# Designing a minibinder against a bacterial flavoprotein domain

The target is a bacterial flavoprotein domain-containing protein, and the sequence used here may cover just one domain of it. The binding site is a largely helical surface with adjoining loops. The binder is a 74-residue miniprotein.

Target sequence: MKVVVGIGGSVAAYKACILVRRLVRAGSEVRCVLTENGAKMVSATALAALSRNPVLTDLFDSGQWEMAHLSLASWAERVVVAPASADLLSRLAAGRAGGPVECVVLSTKAPVFVAPAMDTDMWSHPATQANVERLRAFGCRILGPTEGELASGRIGMGRLLEPEEIARAVLA

Starting binder sequence: GDDDDDEDLTEAEKALKKKLKKKLKKLLLEKGSFDSVAEIVHRAYQAGSPKAKKIATNIFVEVLKKADAKEEAN

Backbone model:
């Protein structure tokens, strides 16, 4: 199965490495797209090694970027955004085309899965919940989040759904 | 490669690299160890200077290559 993995700027971003490995071991072809903030949290080099494909990190860094995100959008049979930070959720819900993950999501005809991860106060905020409902209205499938220990040290709703569960949902 | 990166390492950085490699190799022998490896590398990546991030990334890629080679031998 051809899977695009979009990776947002969350402390859970390293779990995208776990997700990518599970997808590749299940026989999927995986190509990663990494937000600017995601690149601060997880290594693009590590993701490239895990997926055995180049990682798309910048909308306009190379002269061939426009073709790259359109190519990924048409190549994908599934698109999963994991983790989706609160910021990335808002950008997707607003239909923005300001970054590489947003552009793939707007351009693809493939099913889109979104796995949120953030602190519990951000998750419960009405603005975040409205963004999630807009994504559902767009036909996106929301995966998690779950209750558990968060980076703040608090226990609450906002933990990234486990990569194995994300992979099962995407490949089903 | 990773040999080129070793030329510029301080003694403290060499010790950290050696300690991380040993710990991660041991964890790869255990079922479910990749998730633990990814978390340990992530913590090293987040805590580090640009050089420490490169060291953590290189170790992770090396460990991954060894894990993939073992799986293909099965």
């Amino acid at each position: 199965m051809k899977v695009v993995v979009g990776i947002g700027g969350s402390v859970a971003a390293y779990k995208a490495c776990i997700l990518v490995r599970r997808l590749v071991r299940a026989g999927s072809e995986v190509r990663c797209v990494l937000t600017e903030n995601g690149a601060k949290m997880v290594s693009a080099t590590a993701l490239a090694a895990l997926s055995r494909n180049p990682v798309l990190t910048d909308l306009f860094d190379s002269g061939q970027w426009e073709m790259a995100h359109l190519s990924l959008a048409s190549w994908a049979e599934r698109v999963v955004v994991a983790p989706a930070s609160a910021d990335l959720l808002s950008r997707l819900a607003a239909g923005r085309a300001g970054g590489p993950v947003e552009c793939v999501v707007l351009s693809t005809k493939a099913p889109v899965f979104v796995a949120p991860a953030m602190d519990t106060d951000m998750w419960s905020h009405p603005a975040t919940q409205a963004n999630v409902e807009r994504l559902r209205a767009f036909g996106c499938r929301i995966l998690g989040p779950t209750e558990g220990e968060l980076a703040s040290g608090r226990i609450g709703m906002g933990r990234l759904l486990e990569p194995e569960e994300i992979a099962r949902a995407v490949l089903a | 490669g990773d040999d080129d990166d070793d030329e510029d390492l301080t003694e403290a950085e060499k010790a950290l690299k050696k300690k991380l490699k040993k710990k991660l190799k041991k964890l790869l022998l255990e079922k479910g160890s990749f998730d633990s490896v990814a978390e340990i590398v992530h913590r090293a990546y987040q805590a580090g200077s640009p050089k420490a991030k490169k060291i953590a990334t290189n170790i992770f890629v090396e460990v991954l290559k060894k894990a993939d080679a073992k799986e293909e031998a099965n």

The site has a nonpolar patch made of target Y14, C17, I18, A46, A49 and L50. Target R21, R22, R25 and R52 supply positive charge, while the stretch from A39 to S43 offers both side chains and backbone groups. The binder meets this surface with its second and third helices.

All structures and outcomes here are computed rather than measured, with each effect judged by comparing modelled interfaces. Every trial makes one replacement in the current lead, meaning the best design so far.

## Trial 1: F34->V

Binding by the F34->V variant is predicted to trail that of the current lead, which is the starting design. Binder F34, in the second helix, rests against target I18, R21 and L50. With valine there, the model cannot place the binder reliably, so there are no new contacts to compare. A short, branched side chain probably cannot span the surface that the ring covers.

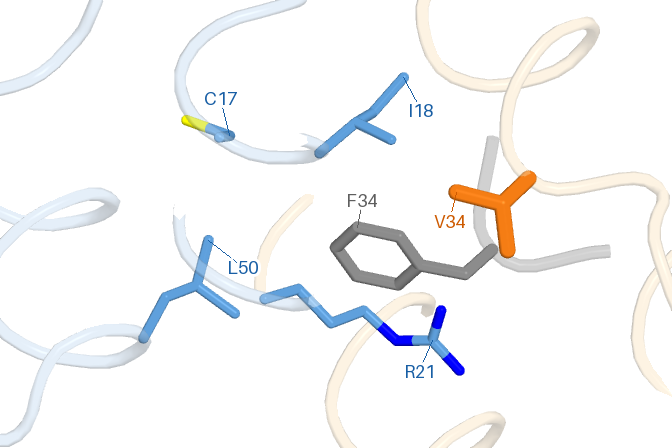
F34->V beside target C17, I18, R21 and L50, with the old side chain in gray, the new one in orange and target residues in blue. The close-ups each come from a single predicted structure, whose polar contacts are dashed; the text goes by what most predictions agree on, which may be fewer bonds.

## Trial 2: Y45->H

The Y45->H variant is expected to bind the target less tightly than the current lead. Binder Y45, also in the second helix, lies along target M41, V42 and S43. Histidine keeps an aromatic ring, but a smaller and more polar one, and the variant's position on the target becomes uncertain. Aromatic character alone seems insufficient here.

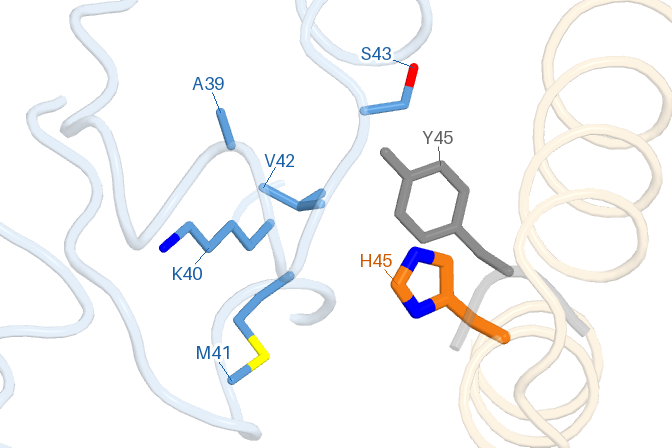
Y45->H beside target residues A39 to S43.

## Trial 3: Y45->V

After Y45->V, the predicted affinity for the target is far lower than the current lead's. Valine is nonpolar but has much less reach than the tyrosine that covers target M41, V42 and S43, and no dependable bound arrangement emerges. A small hydrophobic group apparently cannot stand in for the broad ring.

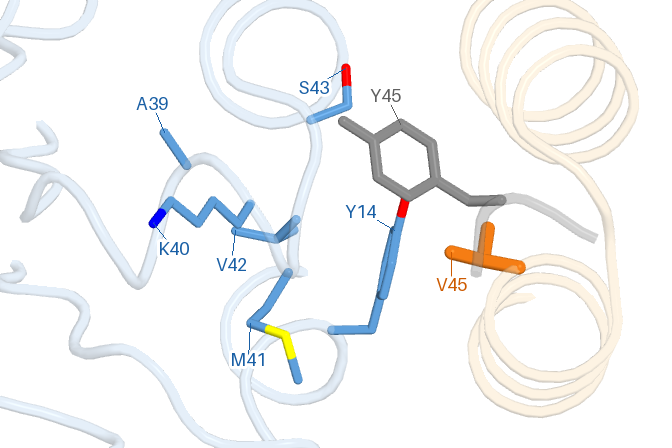
Y45->V with target Y14 and residues A39 to S43.

## Trial 4: Y45->T

Binding by the Y45->T variant is predicted to fall short of the current lead's. Threonine has a hydroxyl, as tyrosine does, but holds it close to the backbone, and the model is again unsure where the binder sits. Taken together, the replacements at this position suggest that covering target M41 to S43 takes tyrosine's size and shape. Y45 stays.

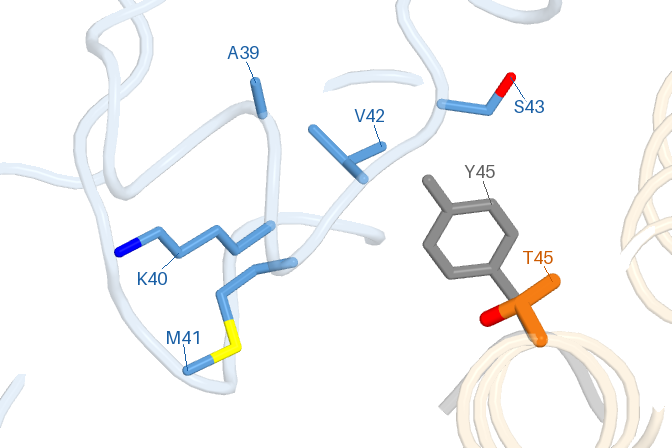
Y45->T next to target residues A39 to S43.

## Trial 5: A67->D

The A67->D variant is expected to bind more tightly than the current lead. Binder A67, in the third helix, has no lasting contact with the target, whereas aspartate forms salt bridges with target R21 and R25. Placing a negative charge beside these arginines is the likely source of the gain.

The rest of the interface adjusts too. Binder H42 gains packing against target V42 and a hydrogen bond to the S43 backbone, and binder F34 reaches target C17. Binder A38 loses contact with target I18, as does binder F60 with target C17 and L50. The variant becomes the current lead.

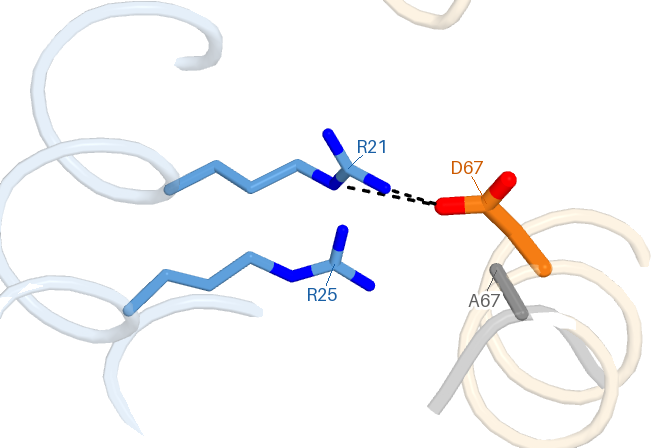
A67->D with target R21 and R25.

## Trial 6: Q46->S

After Q46->S, the modelled affinity is lower. Binder Q46, in the second helix, leans on target M41 and hydrogen-bonds to its backbone. Serine makes no persistent contact, presumably because it is too short to carry a polar group that far. Binder H42 also loses its links to target V42 and S43, and binder F34 leaves target C17, although binder A38 and F60 recover some packing.

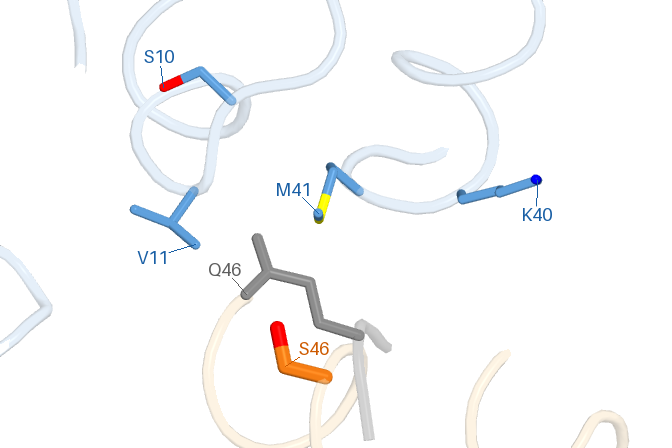
Q46->S near target S10, V11, K40 and M41.

## Trial 7: L64->A

Binding by the L64->A variant is predicted to be weaker than that of the current lead. Binder L64, in the third helix, sits against target L50, which alanine only grazes. The neighboring contacts of binder H42 and F34 are lost as in the previous trial, while binder A38 and F60 regain packing. Alanine may give up leucine's contact without offering anything in return, though the wider rearrangement makes the cause hard to isolate.

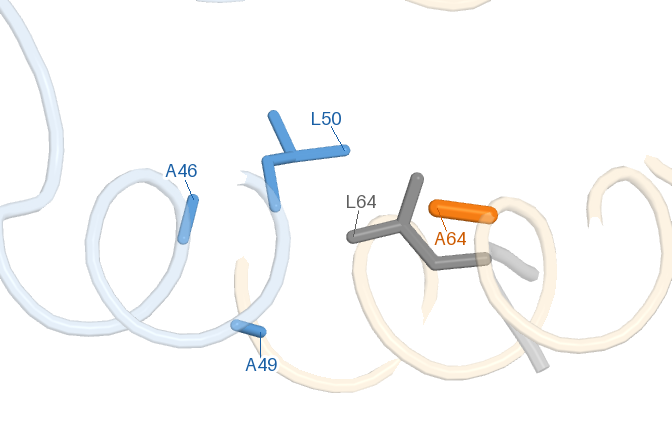
L64->A facing target A46, A49 and L50.

## Trial 8: E39->M

The E39->M variant is expected to bind less tightly than the current lead. Binder E39, in the second helix, lies against target Y14, and so does methionine, so the local contact does not explain the decline. Elsewhere, binder A38 regains target I18, while the contacts of binder H42 with target V42 and S43, and of binder F34 with target C17, disappear again. A more hydrophobic side chain brings no evident benefit here.

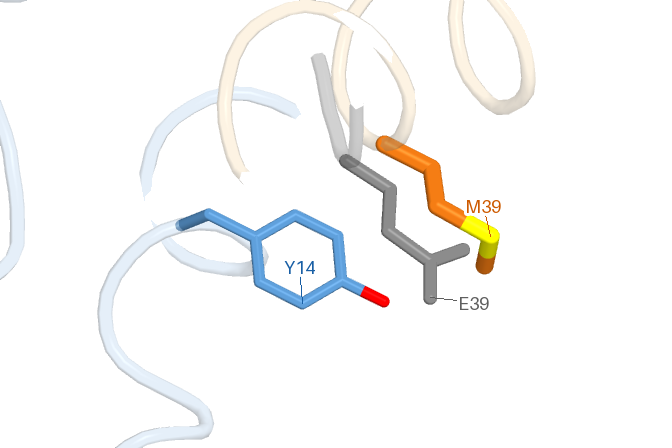
E39->M beside target Y14.

## Trial 9: A38->I

After A38->I, the predicted affinity is higher. Binder A38, in the second helix, only skims target Y14 and I18. Isoleucine packs against both and against C17, suggesting that it fills a nonpolar space that alanine leaves open.

Binder F60 regains target L50, while binder F34 gives up target C17, I18 and L50. The isoleucine appears to take over part of the patch from that neighboring ring. This variant, carrying D67 and I38, becomes the current lead.

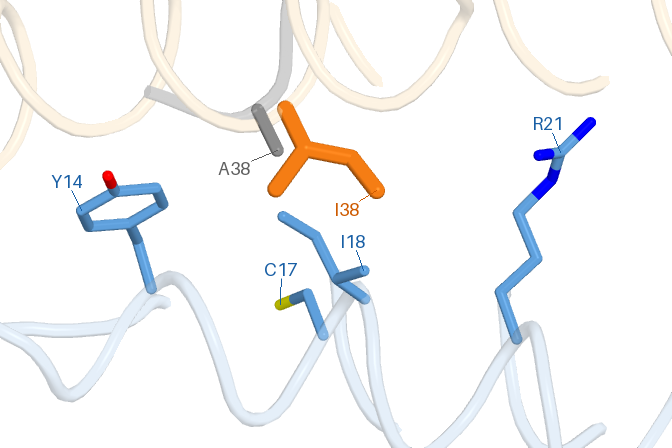
A38->I among target Y14, C17, I18 and R21.

## Trial 10: E39->K

Binding by the E39->K variant is predicted to resemble that of the current lead. Lysine rests on target Y14 just as binder E39 does, so the sign of the charge seems to matter little. Given the methionine result, this position may prefer a long side chain with a polar tip, although that test used an earlier lead. E39 is retained.

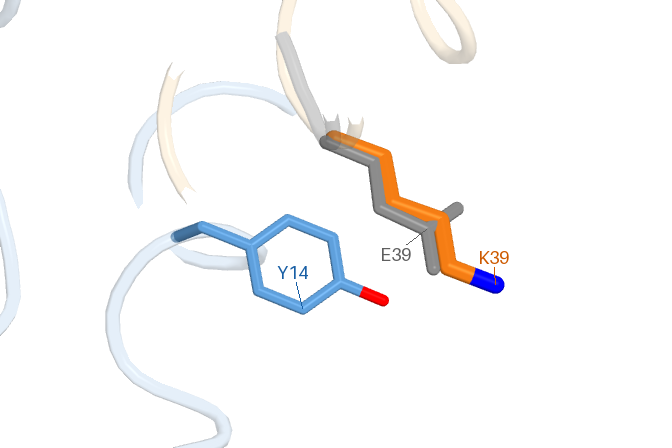
E39->K beside target Y14.

## Trial 11: D35->E

The D35->E variant is expected to bind more weakly than the current lead. Binder D35, in the second helix, touches target I18 and forms a salt bridge with R22. Glutamate keeps both interactions, and binder D67 and D68 even pick up salt bridges to target R25. The contacts therefore do not account for the loss. One possibility is that the longer, more flexible side chain fits the same partners less comfortably.

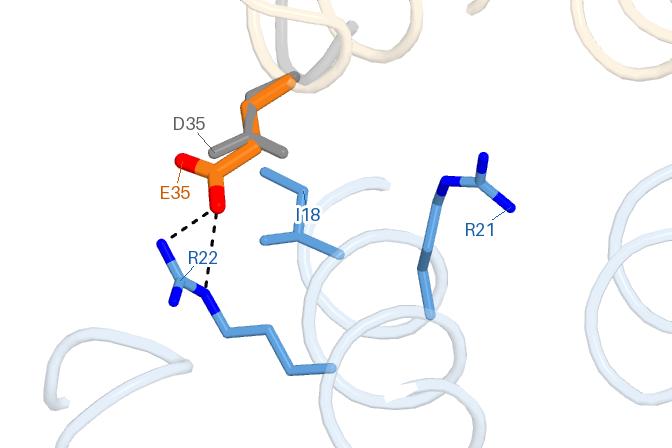
D35->E with target I18, R21 and R22.

## Trial 12: D8->G

After D8->G, the computed affinity is about the same. Binder D8 lies in a loop near the N-terminus, and neither aspartate nor glycine keeps up a contact with the target. Removing a charge away from the interface appears to matter little, and the current lead is unchanged.

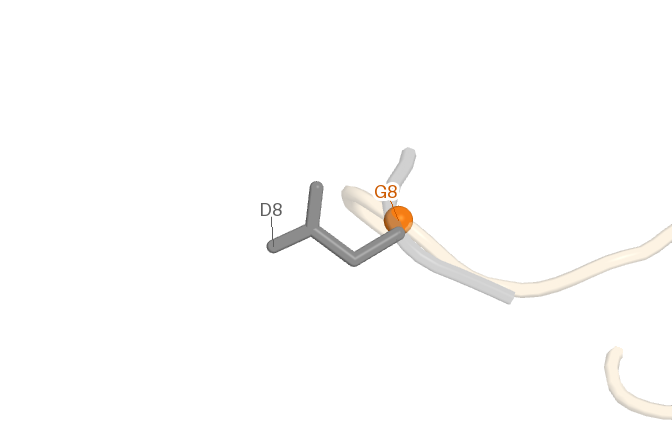
D8->G, with no target residue near enough to be drawn.

## Trial 13: I38->R

Binding by the I38->R variant is predicted to fall far below that of the current lead. Binder I38 nestles against target Y14, C17 and I18, and with arginine the model finds no trustworthy placement for the binder. A long, positively charged side chain probably suits neither this nonpolar space nor the target arginines nearby. Alanine seems to underfill the space, isoleucine to fit it and arginine to disrupt it.

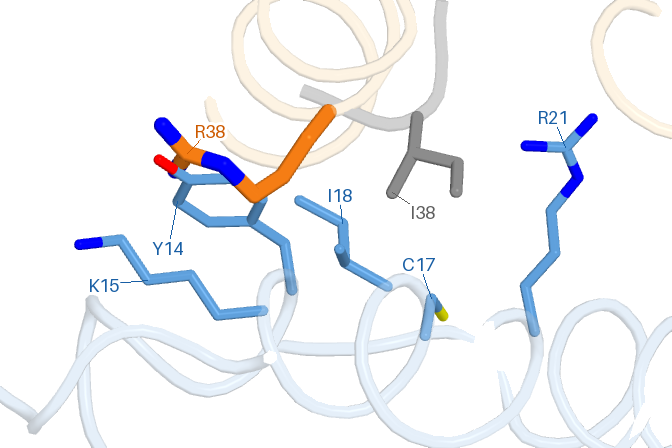
I38->R laid onto the earlier design's pose, with target Y14, K15, C17, I18 and R21.

## Trial 14: L64->N

The L64->N variant is expected to bind more tightly than the current lead. In that lead, binder L64 packs against target A49 and L50. Asparagine only brushes them, while binder D67, one helical turn away, regains its salt bridge to target R25.

The contacts explain this only in part. Alanine also gives up the leucine packing and does worse in an earlier lead, so shrinking the side chain is not enough, and the same salt bridge appears with D35->E without a benefit. A medium-sized polar residue may let this part of the helix settle better beside the arginines. N64 is carried forward.

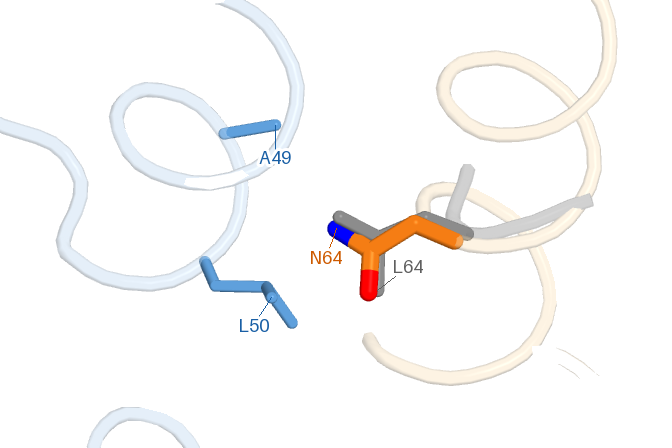
L64->N facing target A49 and L50.

## Trial 15: A44->I

After A44->I, the predicted affinity is lower. Binder position 44, in the second helix, has no regular contact with the target as either alanine or isoleucine. However, binder T57 loses its packing against target S43. The added bulk may disturb how the binder's helices sit together, an indirect effect that the contacts alone cannot establish. A44 stays.

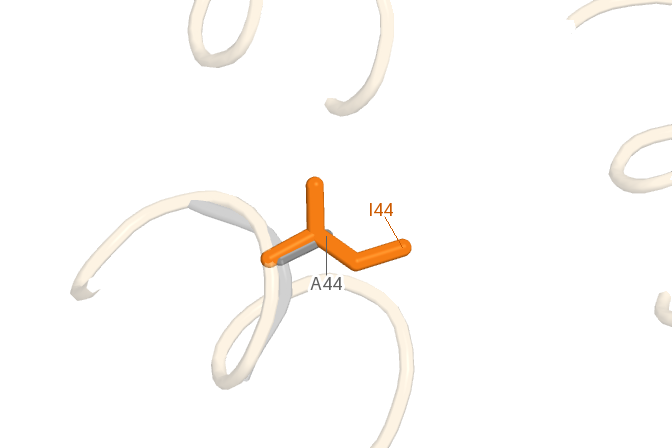
A44->I, with no target residue within drawing range.

## The resulting design

The best design combines A67->D, A38->I and L64->N. It is predicted to bind far better than the starting design, and its interface is modelled with confidence.

Final binder sequence: GDDDDDEDLTEAEKALKKKLKKKLKKLLLEKGSFDSVIEIVHRAYQAGSPKAKKIATNIFVEVNKKDDAKEEAN

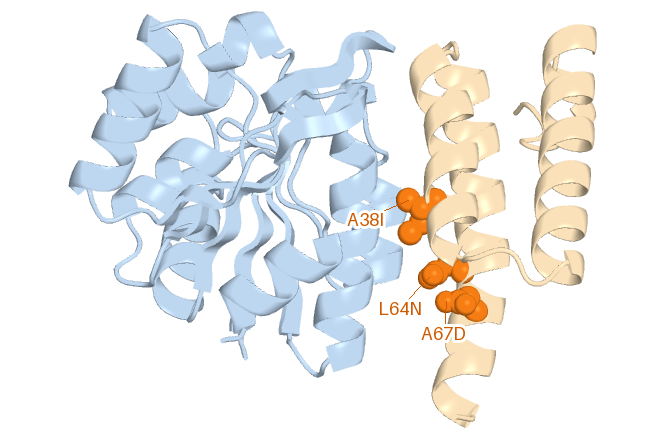
The whole final complex, with the target in pale blue, the binder in pale orange and side chains that differ from the start as orange spheres.

## What this target wants from a binder

On the nonpolar patch, the predictions favor a branched hydrophobic side chain at binder position 38, where isoleucine meets target Y14, C17 and I18. They also favor a large ring at binder 34, which ends up against target R21. Binder F60 covers target A46 and L50, though it is never varied.

Along target A39 to S43, the predictions favor reach and backbone hydrogen bonding. In the final model, binder Y45 covers target K40 to S43 and bonds to the A39 backbone, while binder Q46 bonds to the backbones of target V11 and M41. Binder H42, K53 and T57 add hydrogen bonds but are untested.

Facing the arginines, the predictions favor acidic residues: binder D67 for target R21 and R25, and the short binder D35 for target R22. Binder D68 and E71 extend this network across target R25 and R52. Asparagine is preferred at binder 64, and either glutamate or lysine suits binder 39.

The predictions argue against smaller side chains at binder 34, 45 and 46, and against arginine at 38. They also disfavor glutamate at 35, methionine at 39, isoleucine at 44 and alanine at 64.